# Point mutations in a nanobody designed against a Parabacteroides DeoR family regulator

Target, a DeoR family transcriptional regulator from Parabacteroides (possibly a single domain): MSESMTETKLTERQMKMLNLIKELPTITAKKMSETLSVSQRTVERDLSTLKNKGVLMREGKDNDGLWQILITMG

Starting nanobody: QVQLVESGGGLVRPGGSLRLSCAASGSTSGISSMGWYRQAPGKQRELVARIITPDRIVYADSVKGRFTISRDNAKNAVYLQMNSLKPEDTAVYYCNALTYYGTVTAYWGQGTQVTVSS

Structure prediction before any mutation:
Amino acid sequence: MSESMTETKLTERQMKMLNLIKELPTITAKKMSETLSVSQRTVERDLSTLKNKGVLMREGKDNDGLWQILITMG
Amino acid sequence: QVQLVESGGGLVRPGGSLRLSCAASGSTSGISSMGWYRQAPGKQRELVARIITPDRIVYADSVKGRFTISRDNAKNAVYLQMNSLKPEDTAVYYCNALTYYGTVTAYWGQGTQVTVSS
């Protein structure tokens, strides 16, 4: 009696963030916040959400910390 | 909508093997990325393995060489073969699928318990 229930869609801002990351995987939260005209705190919260949804991961082998998108877009 | 149903969890002794299965149903044609995550009590959910494309497969460092992810596109299923199991692998294992239709949508299964204990 179990159901596979959890579904979440990305917001428009979160999709814009993915497109920015796709274009520049080393982009900083600060640069995204400037581009999107929102606070850096808002961007950091969205990045955490994207990780929790399984859409992003952080590759920590390099000094700069690289974002990896876990789905092909386009 | 996509529904994910995991199976194959259970109790196993250290050094043993288990194979997890995740079947996707519903509107499955848009699924392009599938993977497995796990969450142990008191810890954050972590990536175990993911097939992003046939050529892009990611494993957590802690499972490389022991776990193998595979996908059966005809059945819309993903599998996790877990060999050489350790007590540290004890967790609830979750299937995840991502679709892309104008936006990305994430789907999670309910999880299956894996317990590695003598």

The site spans the target's helical residues Met15 and Lys53, strand residue Met57, and loop residues including Thr8 to Leu10, Gly54, Val55 and Leu70 to Met73. In the starting design, the nanobody's CDR1 and CDR2 meet target Leu70 and Ile71, while CDR3 runs alongside target Thr8 to Leu10. Framework residues also take part. Both chains are numbered sequentially, without an antibody numbering scheme.

All structures and binding effects described here are computed, and none is measured. Each variant carries one nanobody mutation and is compared with the parent sequence, the best design up to that point.

## Ser33Arg

Ser33Arg, in CDR1, scores far below the parent sequence. Ser33 hydrogen-bonds to the backbone of target Leu70 and packs against Ile71. The variant yields no reliable model of the complex, but a long, charged arginine is plausibly too large for such a close approach.

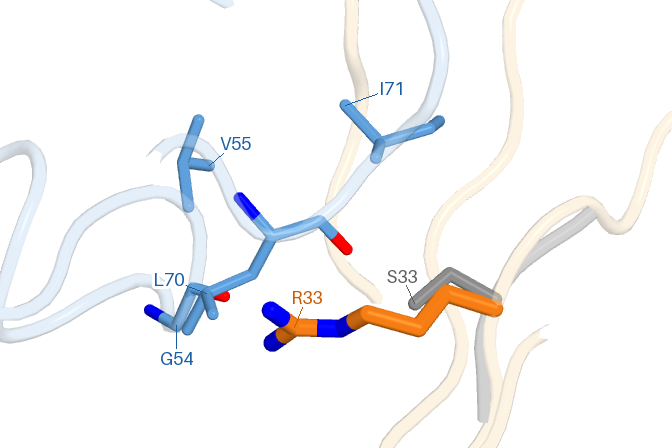
Ser33Arg overlaid on the parent pose near target Leu70 and Ile71, with the old side chain gray, the new one orange and target residues blue. Throughout, dashed lines are the polar contacts of just the one model drawn; the description keeps to bonds found in a majority of the models.

## Leu98Ile

Predicted affinity falls sharply with Leu98Ile in CDR3. Leu98 rests against target Gly54, Val55, Leu70 and Ile71, and the variant cannot be placed with confidence. Isoleucine is equally hydrophobic but branches nearer the backbone, which suggests that this patch selects for shape.

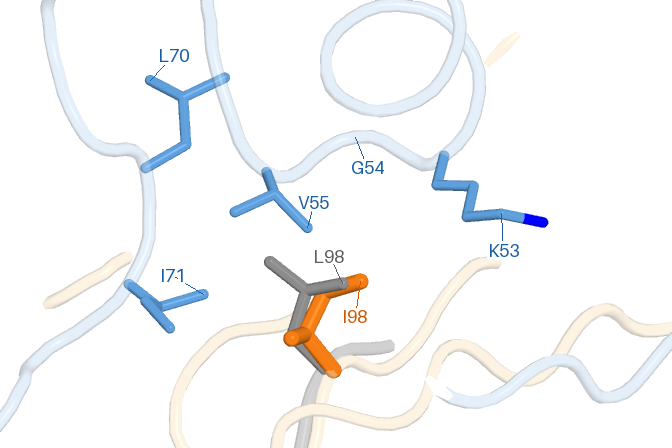
Leu98Ile with target Gly54, Val55, Leu70 and Ile71.

## Ser33Tyr

Ser33Tyr is predicted to destabilize the complex severely. No dependable pose emerges. Tyrosine retains a hydroxyl, but at the far end of a bulky ring, where it probably cannot reproduce serine's bond to the target Leu70 backbone. As with arginine, size is the likely obstacle.

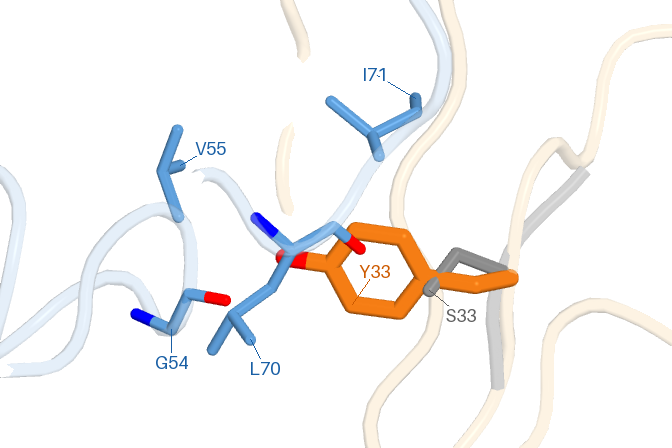
Ser33Tyr overlaid on the parent pose, with target Leu70 and Ile71.

## Arg50Met

The CDR2 variant Arg50Met scores far below the parent sequence. Arg50 packs against target Leu70, a contact that methionine might seem suited to make, yet the variant's binding mode is unresolved. That one contact does not explain the loss.

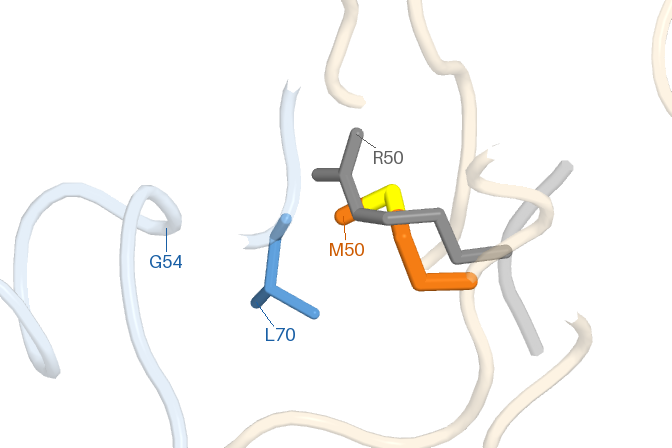
Arg50Met beside target Gly54 and Leu70.

## Ile52Asn

With Ile52Asn in CDR2, predicted affinity falls. Ile52 covers target Leu70 and Ile71, whereas asparagine gives up that packing for a hydrogen bond to the Leu70 backbone. Nanobody Thr53 gains a bond to target Thr72, but Leu98 and Val104 each lose a hydrophobic contact and framework Arg45 loses a hydrogen bond. The new polar contacts apparently do not repay these losses.

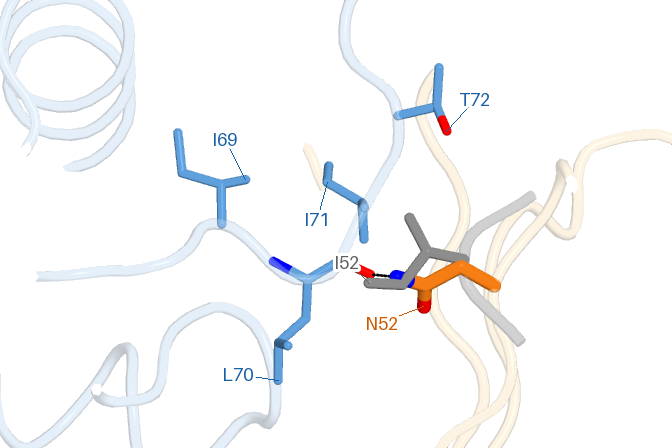
Ile52Asn with target Ile69 to Thr72.

## Ile52Gly

Ile52Gly is predicted to destabilize the complex strongly, and it gives no trustworthy pose. Glycine leaves no side chain to cover target Leu70 and Ile71, and it may also loosen CDR2.

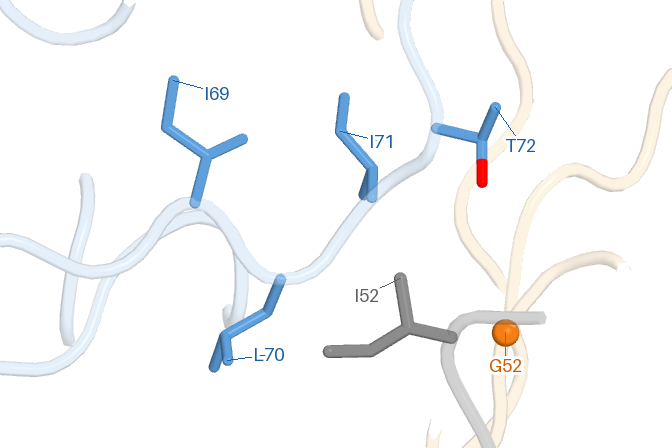
Ile52Gly near target Leu70 and Ile71.

## Ile52Trp

Predicted affinity drops steeply for Ile52Trp, whose placement on the target is uncertain. Tryptophan offers ample nonpolar surface, but its rigid rings may not fit against target Leu70 and Ile71. Together, the three substitutions point to a preference for a medium-sized aliphatic residue.

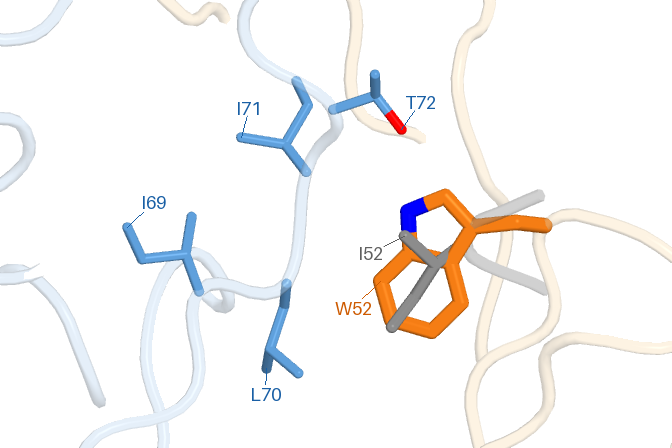
Ile52Trp alongside target Leu70, Ile71 and Thr72.

## Leu98Arg

Leu98Arg scores far below the parent sequence. Its contacts cannot be modelled reliably. Arginine would bring a charge onto the nonpolar patch formed by target Val55, Leu70 and Ile71, where shedding its water is likely to be costly.

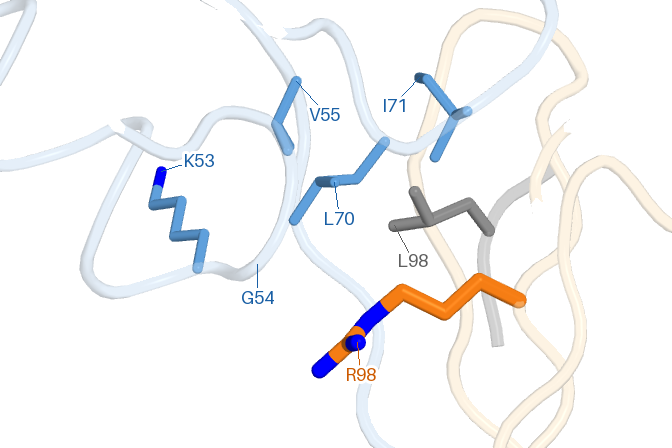
Leu98Arg with target Lys53 to Val55, Leu70 and Ile71.

## Val58Tyr

The CDR2 mutation Val58Tyr lowers predicted affinity. Val58 packs against target Met57, and tyrosine keeps this contact while also reaching Leu70. The contacts do not account for the decline, which shows that touching more of the target need not improve a design.

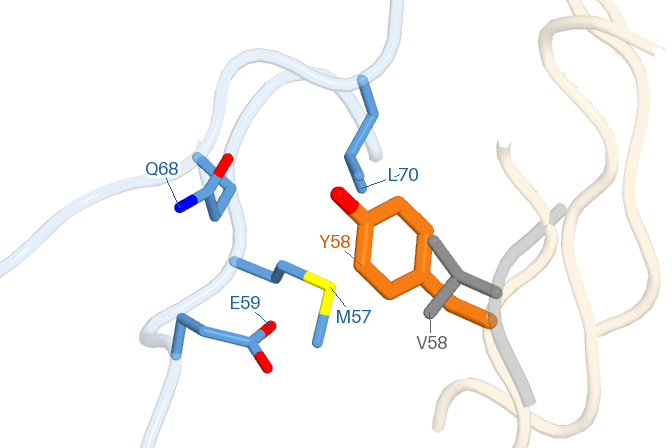
Val58Tyr with target Met57, Glu59, Gln68 and Leu70.

## Arg50Leu

A large fall in predicted affinity accompanies Arg50Leu, and no convincing complex forms in the model. Neither leucine nor methionine substitutes for arginine beside target Leu70. Arginine's reach or charged tip may therefore matter in a way that its packing does not reveal.

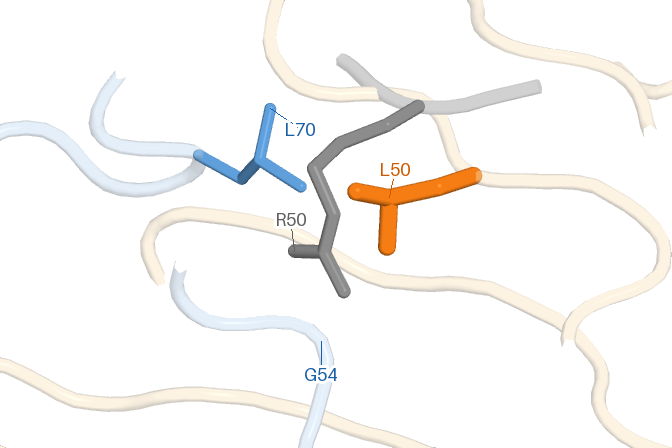
Arg50Leu next to target Gly54 and Leu70.

## Ala106Ser

Ala106Ser, in CDR3, scores above the parent sequence. Ala106 forms a backbone-to-backbone hydrogen bond with target Thr8 and packs against Lys53. Serine keeps both and adds a hydrogen bond to the Lys53 backbone, while nanobody Asn96 loses its bond to that backbone. The small hydroxyl may be the better-placed partner. The mutation is carried forward.

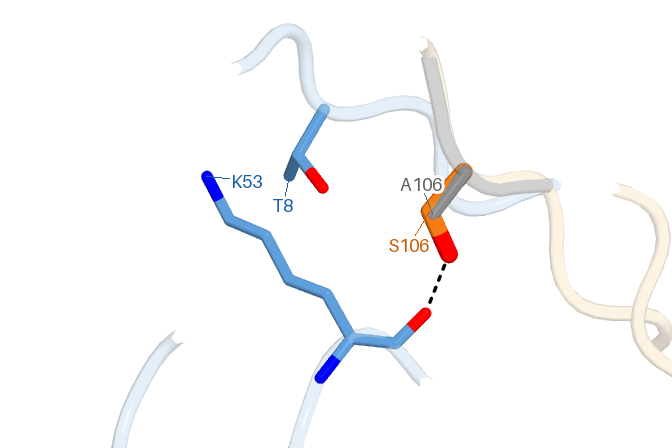
Ala106Ser with target Thr8 and Lys53.

## Thr105Asp

Predicted affinity is essentially unchanged by Thr105Asp in CDR3. Thr105 packs against target Glu7 and Lys9, whereas aspartate forms a salt bridge with Lys9. Nanobody Tyr107 gains contact with target Thr8, but Thr103 loses its packing on Lys9, and both Thr103 and Val104 lose hydrogen bonds to the Leu10 backbone. Gains and losses appear to cancel, and Thr105 stays.

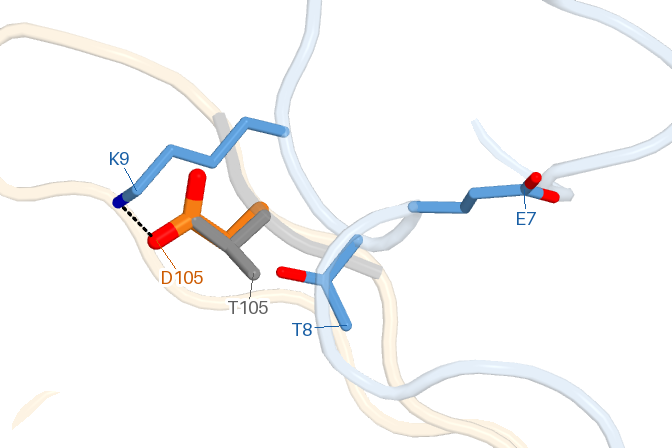
Thr105Asp with target Glu7, Thr8 and Lys9.

## Thr105Ser

Thr105Ser is predicted to stabilize the complex. Serine packs against target Thr8 and Lys9 in place of Glu7 and Lys9, and nanobody Tyr107 likewise shifts from Glu7 to Thr8. Nanobody Asn96 regains its bond to the target Lys53 backbone, although Trp108 loses a backbone bond with Thr6. Removing the methyl group may let CDR3 settle more comfortably, without aspartate's cost at target Leu10. Ser105 joins Ser106 in the parent sequence.

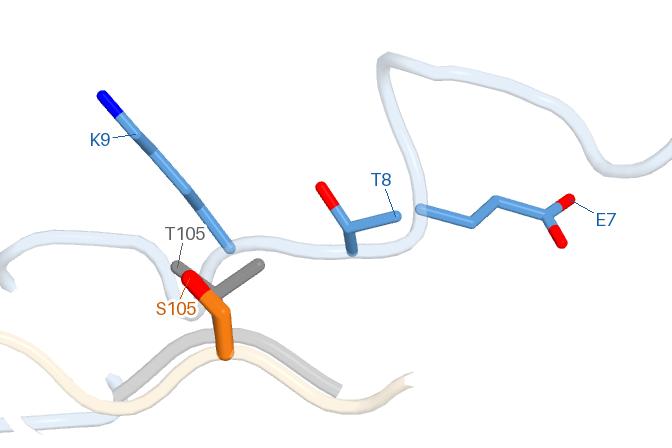
Thr105Ser beside target Glu7 to Lys9.

## Ser32Thr

The CDR1 variant Ser32Thr scores about level with the parent sequence. Both residues only graze target Ile71, so the extra methyl seems to add little. Nanobody Arg56 loses a hydrogen bond to target Gln68 without evident penalty. The mutation is not retained.

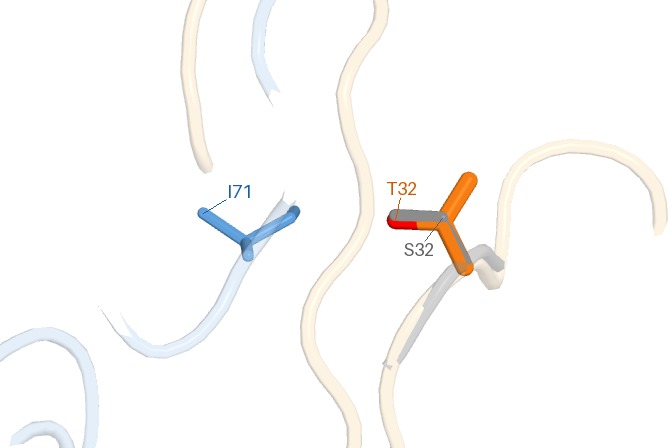
Ser32Thr near target Ile71.

## Leu98Gln

Leu98Gln is predicted to destabilize the complex greatly, leaving the pose undetermined. Glutamine is close to leucine in size but would set a polar amide against target Val55, Leu70 and Ile71. With the isoleucine and arginine results, this suggests that both leucine's shape and its hydrophobicity count.

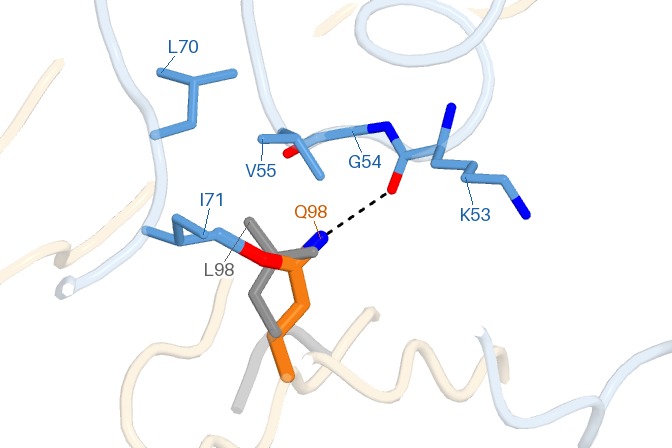
Leu98Gln with target Gly54, Val55, Leu70 and Ile71.

## Ser32Lys

Predicted affinity rises with Ser32Lys. Lysine packs against target Ile71, which serine scarcely reaches, and nanobody Val104 gains contact with target Met73. Hydrogen bonds from nanobody Arg56 to target Gln68 and from Thr103 to the Leu10 backbone are lost. No salt bridge appears, so the benefit probably comes from lysine's long aliphatic stem, which threonine lacks. Lys32 is kept along with Ser105 and Ser106.

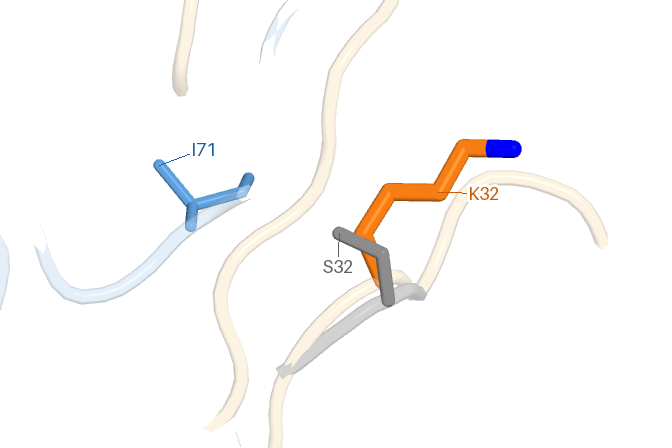
Ser32Lys beside target Ile71.

## Thr103Arg

Thr103Arg, in CDR3, scores far below the parent sequence. Thr103 packs against target Lys9 and Met15, and the variant has no well-defined pose. Arginine may crowd this spot, and its positive charge could be repelled by Lys9.

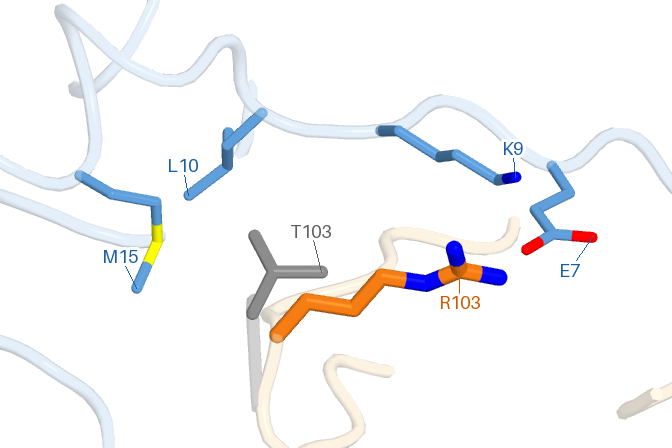
Thr103Arg with target Glu7, Lys9, Leu10 and Met15.

## Tyr100Val

The CDR3 mutation Tyr100Val reduces predicted affinity substantially. Tyr100 packs against target Met73, whereas valine only brushes Ile71 and Thr72. Further along the nanobody, Ser105 loses contact with target Lys9 and Trp108 with Lys53. Valine seems too short to replace the ring, and the effect appears to spread along the loop.

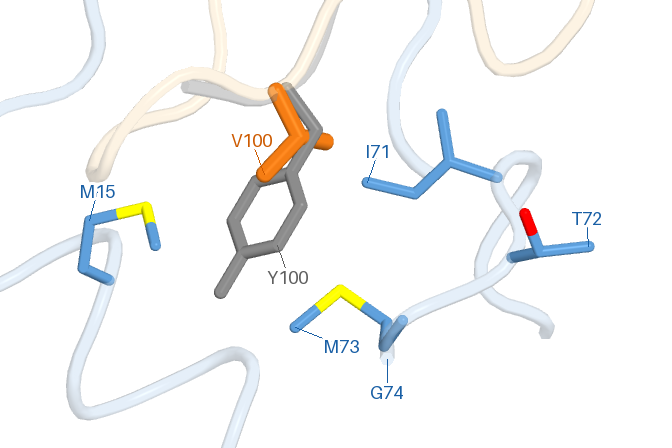
Tyr100Val with target Met15 and Ile71 to Gly74.

## Ser106Val

Ser106Val is predicted to destabilize the complex strongly. Valine keeps the backbone bond with target Thr8 and the packing on Lys53, but loses serine's hydrogen bond to the Lys53 backbone. Nanobody Ser105 and Tyr107 gain bonds to target Glu7, while Leu98, Val104 and Ser105 lose packing on Gly54, Met73 and Lys9, respectively. Alanine also lacks a hydroxyl and costs less, so valine's branched bulk probably contributes by displacing CDR3.

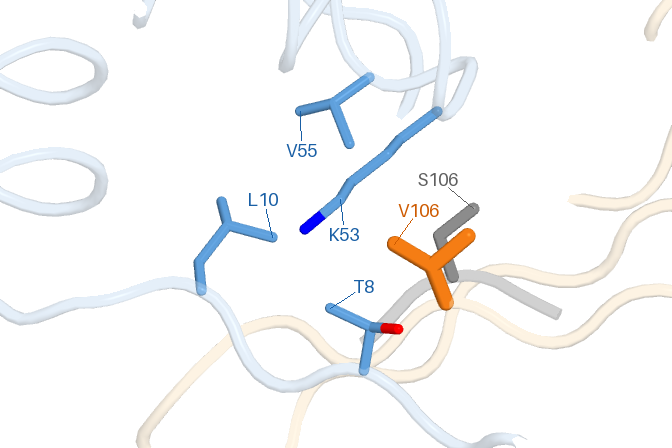
Ser106Val with target Thr8, Leu10, Lys53 and Val55.

## Final design

The best design is Ser32Lys/Thr105Ser/Ala106Ser. It scores far above the starting nanobody, and its interface is predicted with confidence.

Final sequence: QVQLVESGGGLVRPGGSLRLSCAASGSTSGIKSMGWYRQAPGKQRELVARIITPDRIVYADSVKGRFTISRDNAKNAVYLQMNSLKPEDTAVYYCNALTYYGTVSSYWGQGTQVTVSS

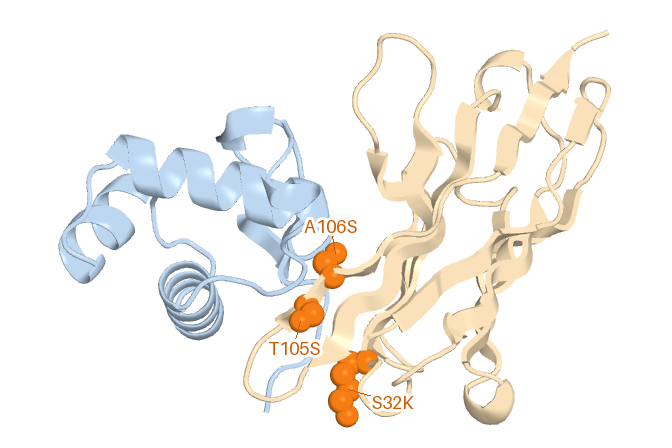
The final complex, with the target pale blue, the nanobody pale orange and the side chains that differ from the start as orange spheres.

## What the predictions favor

The predictions favor close-fitting cover of the target's hydrophobic patch at Val55, Leu70 and Ile71. On the nanobody, this means leucine at 98 and a medium aliphatic side chain such as isoleucine at 52. Beside them, the small Ser33 bonds to the target backbone, and Arg50 is preferred over methionine or leucine. At position 32, a side chain long enough to reach target Ile71, as lysine's is, helps.

Along CDR3, the models favor a large ring such as Tyr100 against target Met73 and a compact Thr103 near Lys9 and Met15. Small serines suit positions 105 and 106, where the final design's Val104 and Ser106 pair with the backbone of target Leu10 and Thr8, and Ser106 also bonds to the Lys53 backbone.

The changes to avoid are bulky residues at 33, 58 and 103, branching at 106, a short side chain at 100, and polarity or altered shape at 52 and 98. An added salt bridge or hydrogen bond brings no predicted gain in the variants where it displaces neighboring packing and backbone bonds to a comparable or greater extent.